Binder variants against the nickel uptake substrate-specific transmembrane region

Target sequence: MVGVPKHESESRGPGRLAGVRSRRRNLLRMAALLAPLIAVAGCSGNDGRVAVYPVKGKVTVGGEVPEGALVVLHPTGGAGATEHSPSGKVKQDGSFSLTTYEAEDGAPAGNYVATIQWNKLIKKGNDFVAGPNAVAKEYGSKDSSPWQVTVESKPNELPPREIK

Starting binder sequence: QSKKKLPPKVIQKNGLKLIVEVEREGKDRILHLTSPDGKSIRIKIYQDFPDKDVEITLNRNPGGDYITIKIKDVEVSLALPEEISQQ

Predicted complex (target, then binder):
Amino acid sequence: MVGVPKHESESRGPGRLAGVRSRRRNLLRMAALLAPLIAVAGCSGNDGRVAVYPVKGKVTVGGEVPEGALVVLHPTGGAGATEHSPSGKVKQDGSFSLTTYEAEDGAPAGNYVATIQWNKLIKKGNDFVAGPNAVAKEYGSKDSSPWQVTVESKPNELPPREIK
Amino acid sequence: QSKKKLPPKVIQKNGLKLIVEVEREGKDRILHLTSPDGKSIRIKIYQDFPDKDVEITLNRNPGGDYITIKIKDVEVSLALPEEISQQ
């Protein structure tokens, strides 16, 4: 048996992603060459991404489709740590698909609070002016939002959320 | 009651650079984010976001760019218009 990589093969326990190494030191070594990129992690990269699972949902606000609103998931327990919160913009049909690493790849399995911000944009000449959040204020902050989401280790279709 | 400004601040991530200016307008705050090509967005922050240390972070991902604004214990995230995200 030959052709085995020397030591990159570290079979890191979880099998889905390269397991966790002593944390994020390595994140900075390459990005130190590209500094701005690495700053996003705040820590050296682990040796890989945590597993993510597709998450799709649908939302209405006051009976309207909140097209362009931003949905963000904030971990409350069980979810693997990620450098970027799973997030997605609400589409014209009221649906959204979450992105963590690659477009619409989903989120780690675990429990979350979801926030939604719908700041309608008004174009004024060459500039944009964001209106206030058109969703009840409590939904805009992870500390107050009543919107709980559980992501399972499989494709997820969230129950439709109707916000008043 | 006149405009008051904090010093300009640059935030950047993955090829997107924004100049952030914060003004006071009466009891409100206005965030101005300007891209290198001169496009801008103004975001009005209502009075229930106190003026202590305001932290603004830029989040880029393939599903859409957004900023996160943190003031004391309150944290909100707003999507950026595509015109500002696209360079």

The structures and binding outcomes that follow are all computer predictions, not measurements.

1. K44V/G63A is predicted to weaken binding relative to the starting design. Binder strand position 44 only grazes target A130, whether lysine or valine. In a binder loop, A63 settles against target T99, which glycine only brushed, and the pose shifts. Losing glycine's backbone freedom may outweigh the added packing, but neither swap is tested alone. The starting sequence remains the working design.

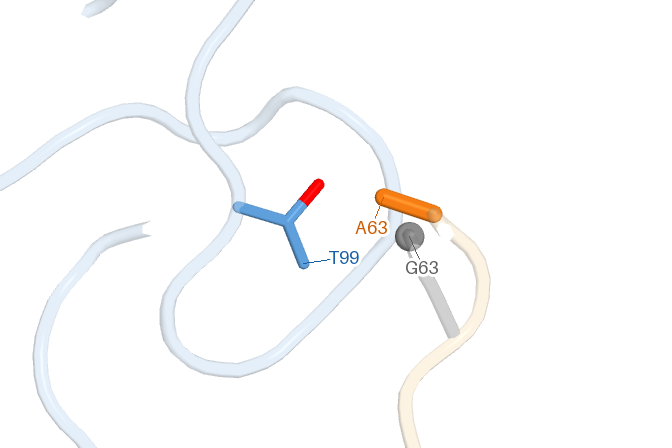
G63A beside target T99, with the old side chain gray, the new one orange and target residues blue. In every panel, a dashed line is a polar contact in that particular model; the description keeps to bonds found in a majority of the models.

2. For N61F/L78Y, the prediction is essentially no effect. The binder's loop residue F61 spreads over target L70, S87, G88, K89 and T99, where asparagine just reached S87. Its strand residue Y78 adds target L121 and A130 to leucine's contact with N119. The pose moves, however, and binder R42 and I43 let go of target A130, so gains and losses may cancel. Neither swap is kept.

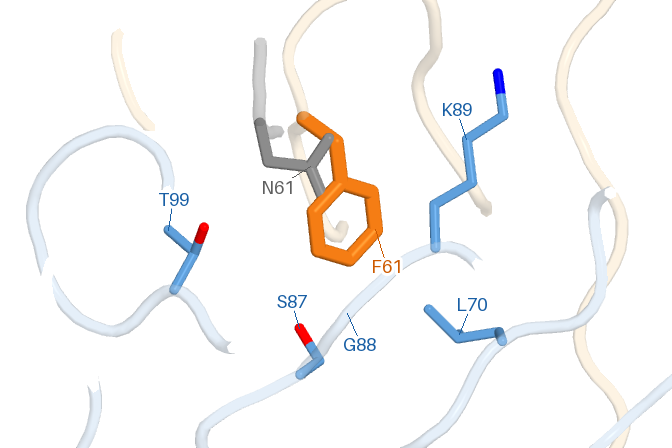
N61F with target L70, S87, G88, K89 and T99, the old binder laid onto the new pose.

3. The computed affinity of E75S/E83D trails that of the working design. Binder E75, on a strand, lightly touches target G140, S141 and K142, while binder E83, in a loop, rests on target F128. Neither replacement holds a steady contact. Since aspartate preserves the charge at 83, the likely problem there is reach.

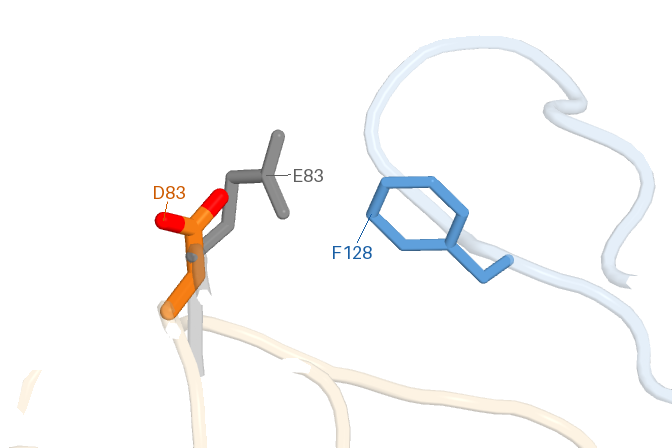
E83D beside target F128.

4. The Y46D/A79F variant shows improved binding in the model and becomes the working design. The binder gives up Y46's loop contact with target P132. In exchange, its strand residue F79 lies against target L70, G88 and K89, a patch alanine scarcely reached. Leucine and the aliphatic stem of lysine make a natural seat for a ring. Binder E75 also gains a backbone hydrogen bond to target Q117 and packing on S141. The ring is the plausible source of the gain, though the swaps are not separated.

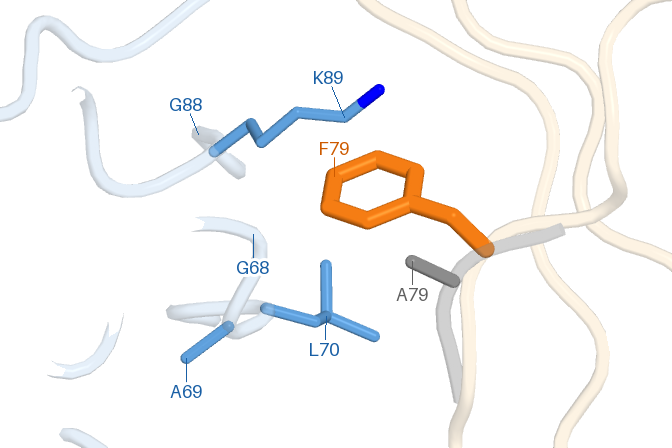
A79F with target G68, A69, L70, G88 and K89.

5. With I19K/K44H, predicted affinity holds about level. Binder strand position 19 has no steady target contact before or after, and H44 only brushes target A130. Elsewhere, binder R42 gains a salt bridge to target D127, while binder P62 and Y66 slip off target Y101 and V72, respectively. It looks like an even trade, and the working design stands.

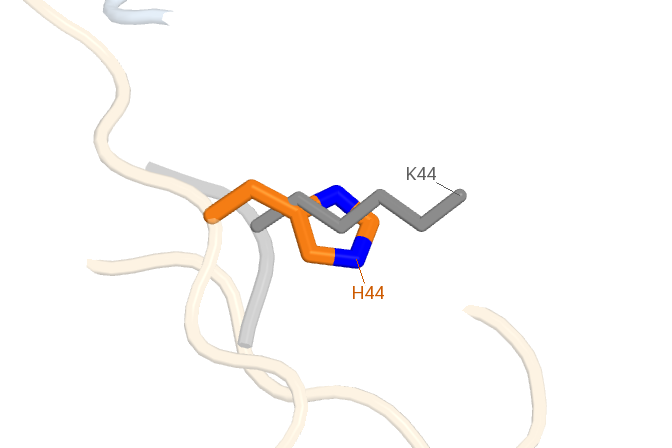
K44H, with no target residue close enough to be drawn.

6. E75Y/E83R appears to leave modelled affinity lower. Binder Y75 keeps the backbone hydrogen bond to target Q117 but loses glutamate's hydrogen bond and packing with S141. Binder E83 had paired with target K123 and rested on F128; arginine does neither, as one might expect of a positive charge facing lysine. The pose also shifts, with binder K44 replacing S40 in backbone bonding to target F128.

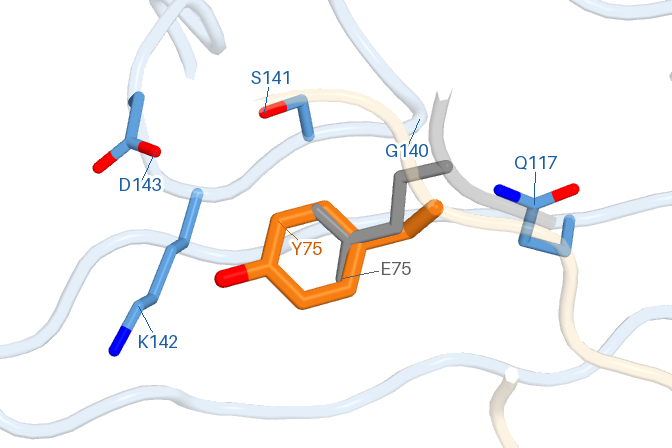
E75Y with target Q117, G140, S141, K142 and D143.

7. R60K/F79V weakens predicted binding sharply. Binder V79 still meets target L70 and K89 but misses G88, and binder E75 loses its hold on target Q117 and S141. In the loop, K60 drops arginine's faint contact with target H84. Valine probably underfills the space the ring occupied, although R60K may share the cost.

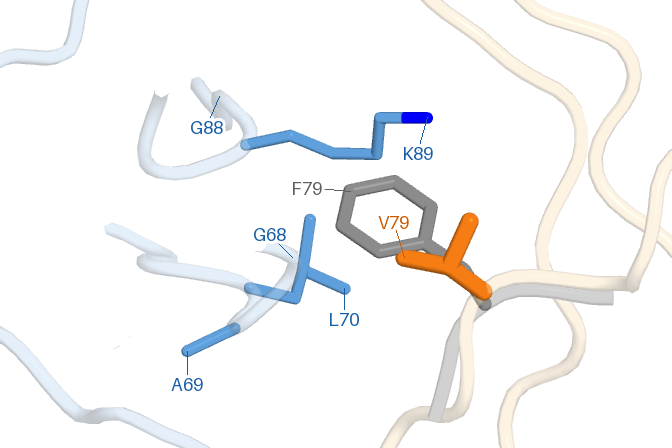
F79V with target G68, A69, L70, G88 and K89.

8. I19K/F79P is computed to be unfavorable. Binder position 19 again makes no steady contact, while P79 retains only target L70. Proline is small and lacks the amide hydrogen a strand normally uses for pairing. I19K has already appeared in a neutral variant, so proline is the likelier cause.

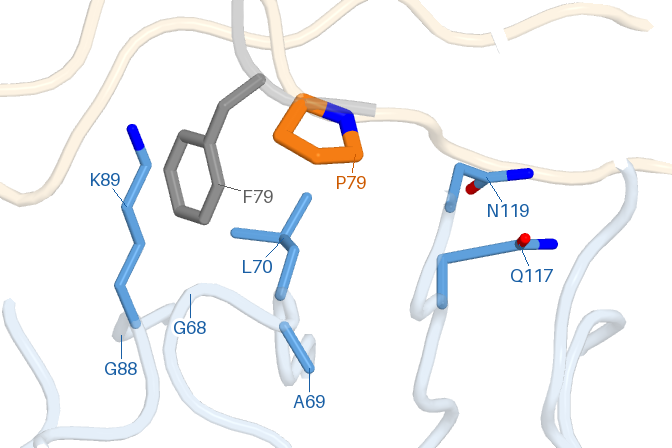
F79P with target G68, A69, L70, G88, K89, Q117 and N119.

9. The predicted affinity of K39R/F79Y falls below that of the working design. Binder Y79 stays on target L70 and K89 and hydrogen-bonds to the K89 backbone, but leaves G88. On another binder strand, R39 loses lysine's light contact with target N126 and D127. Binder Y66 also comes off target V72. Accommodating the hydroxyl may disturb nearby packing; in this pairing, the new hydrogen bond brings no net benefit.

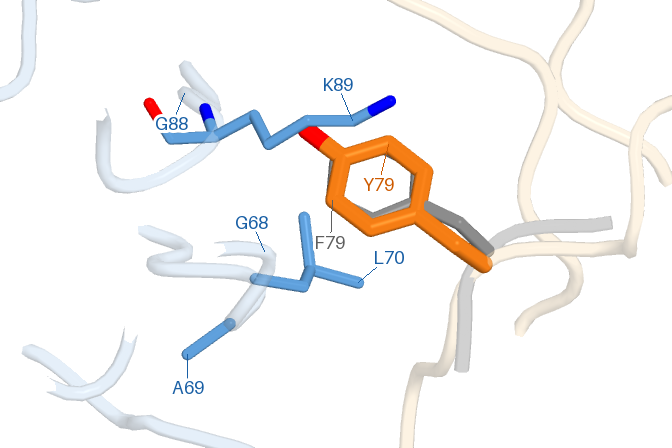
F79Y with target G68, A69, L70, G88 and K89.

10. The V76F/F79I variant shows reduced binding in the model. Binder F76, despite its size, only skims target Q117 and G140, and I79 covers target L70 and K89 without G88. New polar contacts form around target H84, but binder P62 leaves target T99 and Y101, and binder Y66 leaves target V72. Like valine, isoleucine branches next to the backbone, which may be the wrong shape at 79.

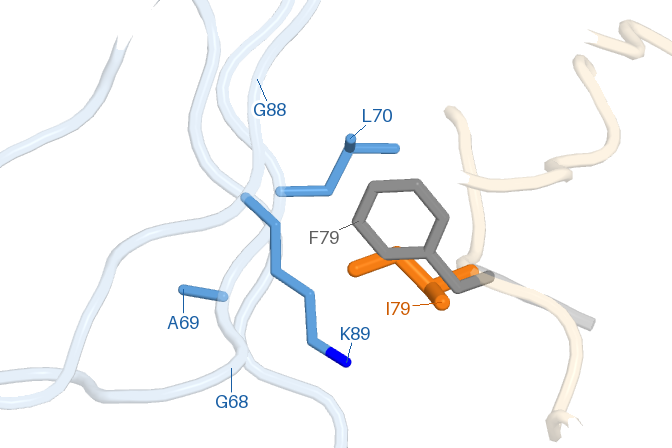
F79I with target G68, A69, L70, G88 and K89.

11. As a result of R60N/Y66F, predicted affinity decreases. Binder strand residue Y66 spans target L70 and V72, whereas phenylalanine keeps only L70. N60 loses the marginal contact with target H84. The pose shifts too, and binder S40 releases target D127 and F128 as R42 and I43 move onto them. The tyrosine hydroxyl may help position its ring, though the loop swap could also matter.

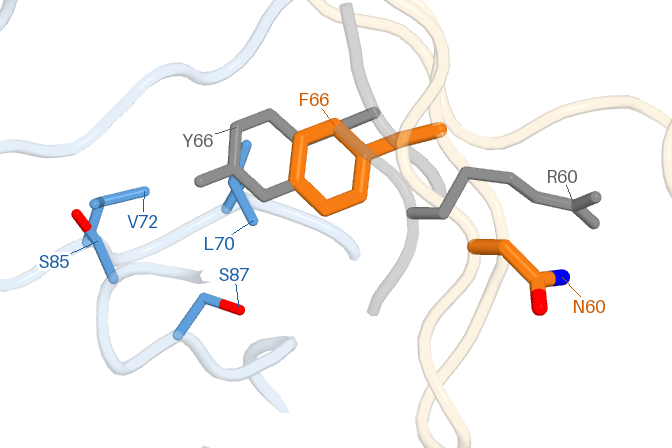
Y66F and R60N with target L70, V72, S85 and S87.

12. L78I/F79L seems to leave computed affinity about where it was, and is not carried forward. Binder I78 meets target N119 as leucine did. L79 holds target L70 and K89 without G88, so that glycine contact looks dispensable. Binder E75 trades target Q117 and S141 for a salt bridge to K142. Leucine, which like phenylalanine branches farther from the backbone, may fit where valine and isoleucine struggle.

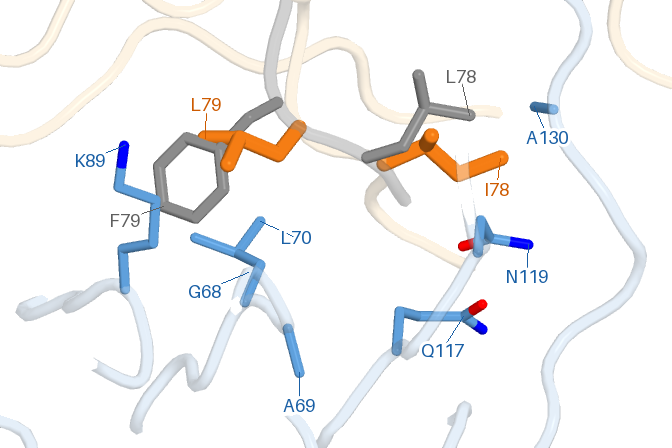
F79L and L78I with target G68, A69, L70, K89, Q117, N119 and A130.

13. N61E/P81M is predicted to weaken binding severely, and the binder finds no reliable placement. In the working design, binder N61 hydrogen-bonds to target S87, and binder P81 sits against target L121 and F128. Glutamate puts a charge into the first loop, and methionine removes proline's rigidity from the second. Either could be responsible, and there are no trustworthy new contacts to decide between them.

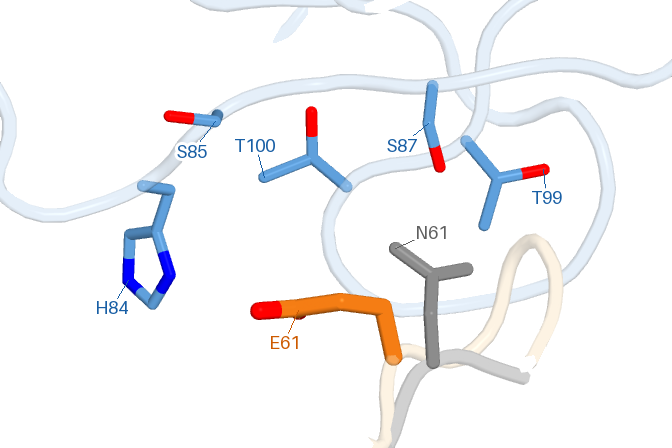
N61E with target H84, S85, S87, T99 and T100.

14. Y66Q/F79L is strongly unfavorable in the prediction, again without a dependable pose. Both binder rings that lay on target L70 are gone. Because F79L was tolerated alongside L78I, suspicion falls on Q66, a flexible polar side chain facing the target's hydrophobic L70 and V72. The two losses may also compound each other.

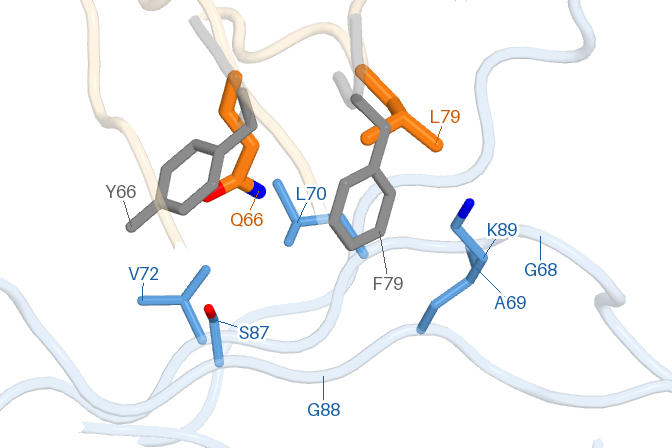
F79L and Y66Q with target G68, A69, L70, V72, S87, G88 and K89, the variant laid onto the earlier design's pose.

15. The modelled affinity of V76L/F79P trails the working design's by a wide margin. Binder P79 once more keeps only target L70, and L76 loses valine's slight contact with target Q117 and N119. Binder Y66 leaves target V72, and binder E75 leaves target Q117 and S141. Proline has now fared poorly with two different partners, suggesting that it disrupts this strand.

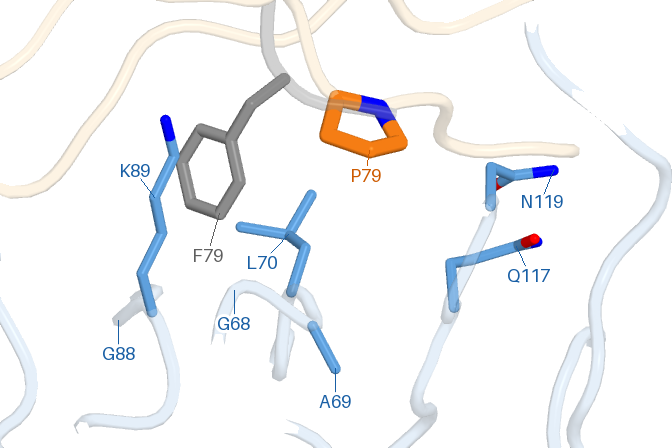
F79P with target G68, A69, L70, G88, K89, Q117 and N119.

16. The K44H/I71V variant shows greatly improved predicted binding and becomes the working design. The binder strand slides along its partner: H44 now forms backbone hydrogen bonds with target F128 and A130, and D46 with A130, while S40 disengages. Binder R42 lies against target D127, and binder I43 against target F128. V71, on another binder strand, makes no steady target contact. The new pairing may explain the gain, but similar shifts accompanied losses in variants 6 and 11, and K44H was neutral with I19K. I71V might help through the binder's internal packing, though the contacts cannot show that.

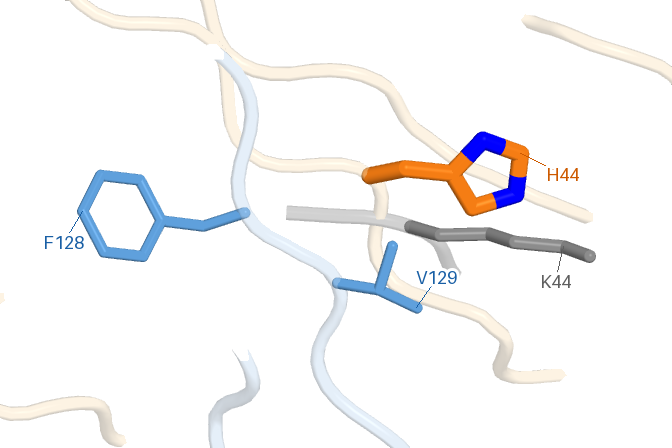
K44H with target F128 and V129, the old binder laid onto the new pose.

17. With D46A/K70R, computed affinity holds roughly steady, and the working design is unchanged. Binder A46 keeps the hydrogen bonding to target A130, which runs through the backbone and so needs no carboxylate. Binder strand residue R70 preserves lysine's salt bridge to target D143, suggesting that either positive side chain will serve.

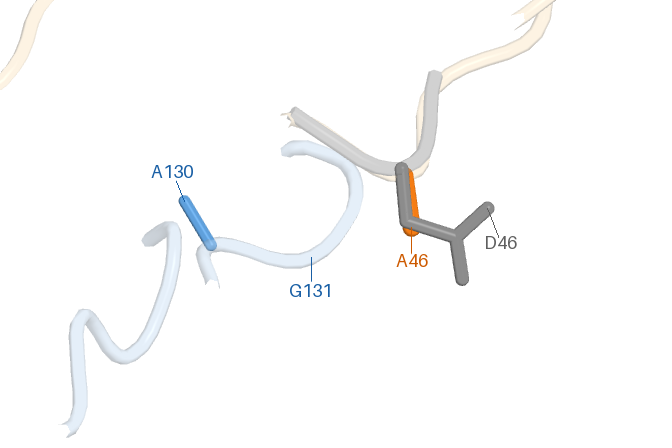
D46A with target A130 and G131.

18. R42Y/D73E appears to leave predicted affinity much lower. Binder Y42 still lies on target D127 but cannot form arginine's salt bridge. The strand slips back toward its earlier pairing, with binder S40 re-engaged and H44 released from target F128 and A130. In a binder loop, E73 loses aspartate's salt bridge to target K137 despite having the same charge. Both losses plausibly contribute.

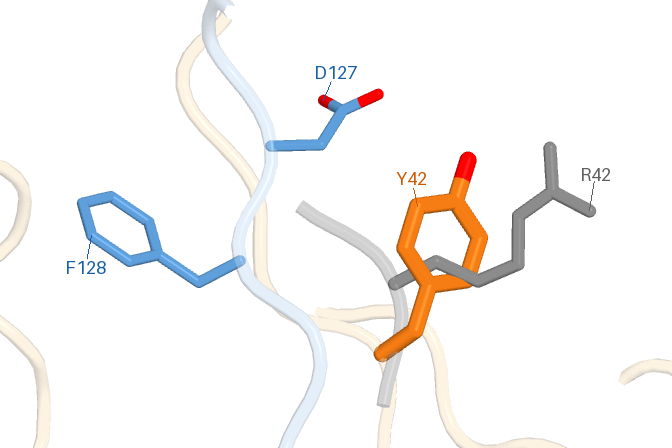
R42Y with target D127 and F128, the old binder laid onto the new pose.

The best design overall is variant 16, which carries K44H/Y46D/I71V/A79F. It is predicted to bind far better than the starting design, with a confidently modelled interface.

Final binder sequence: QSKKKLPPKVIQKNGLKLIVEVEREGKDRILHLTSPDGKSIRIHIDQDFPDKDVEITLNRNPGGDYITIKVKDVEVSLFLPEEISQQ

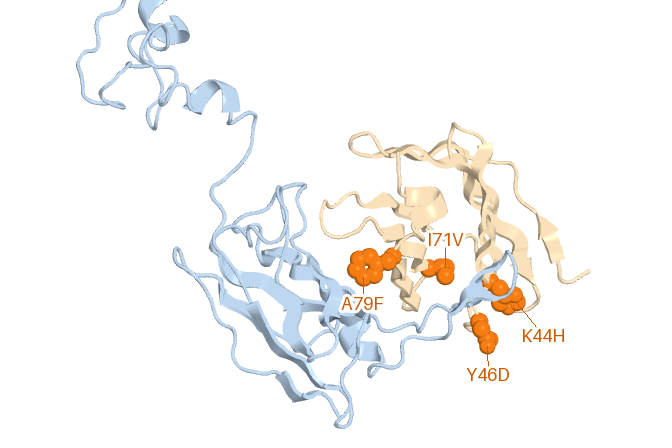
The whole final complex, with the target pale blue, the binder pale orange and side chains that differ from the start as orange spheres.

The predictions favor a binder that pairs backbone to backbone with target F128 and A130 through positions 42, 44 and 46, with I41, I43 and P81 providing nonpolar cover for target F128. Position 46 accepts aspartate or alanine, and the best design combines H44 with V71. Around target L70, V72 and K89, they favor tyrosine at binder 66 and phenylalanine at 79, with leucine a possible substitute at 79. Binder L78 adds hydrophobic contact with target N119, while binder N61 and P62 supply hydrogen bonds and packing around target S87, T99 and Y101.

The favored charged side chains match their partners in both sign and length: binder R42 with target D127, K70 or R70 with target D143, D73 with target K137, and E83 with target K123. Binder E75 provides polar contact with target S141.

Since every variant paired two swaps, the warnings for individual positions are inferences. The predictions argue against proline, valine, isoleucine or tyrosine at binder 79, replacing Y66, shortening or reversing the charge of E83, and the combinations N61E/P81M and R42Y/D73E. They also give little reason to add bulk for its own sake, since extra packing can come at the cost of the strand pairing.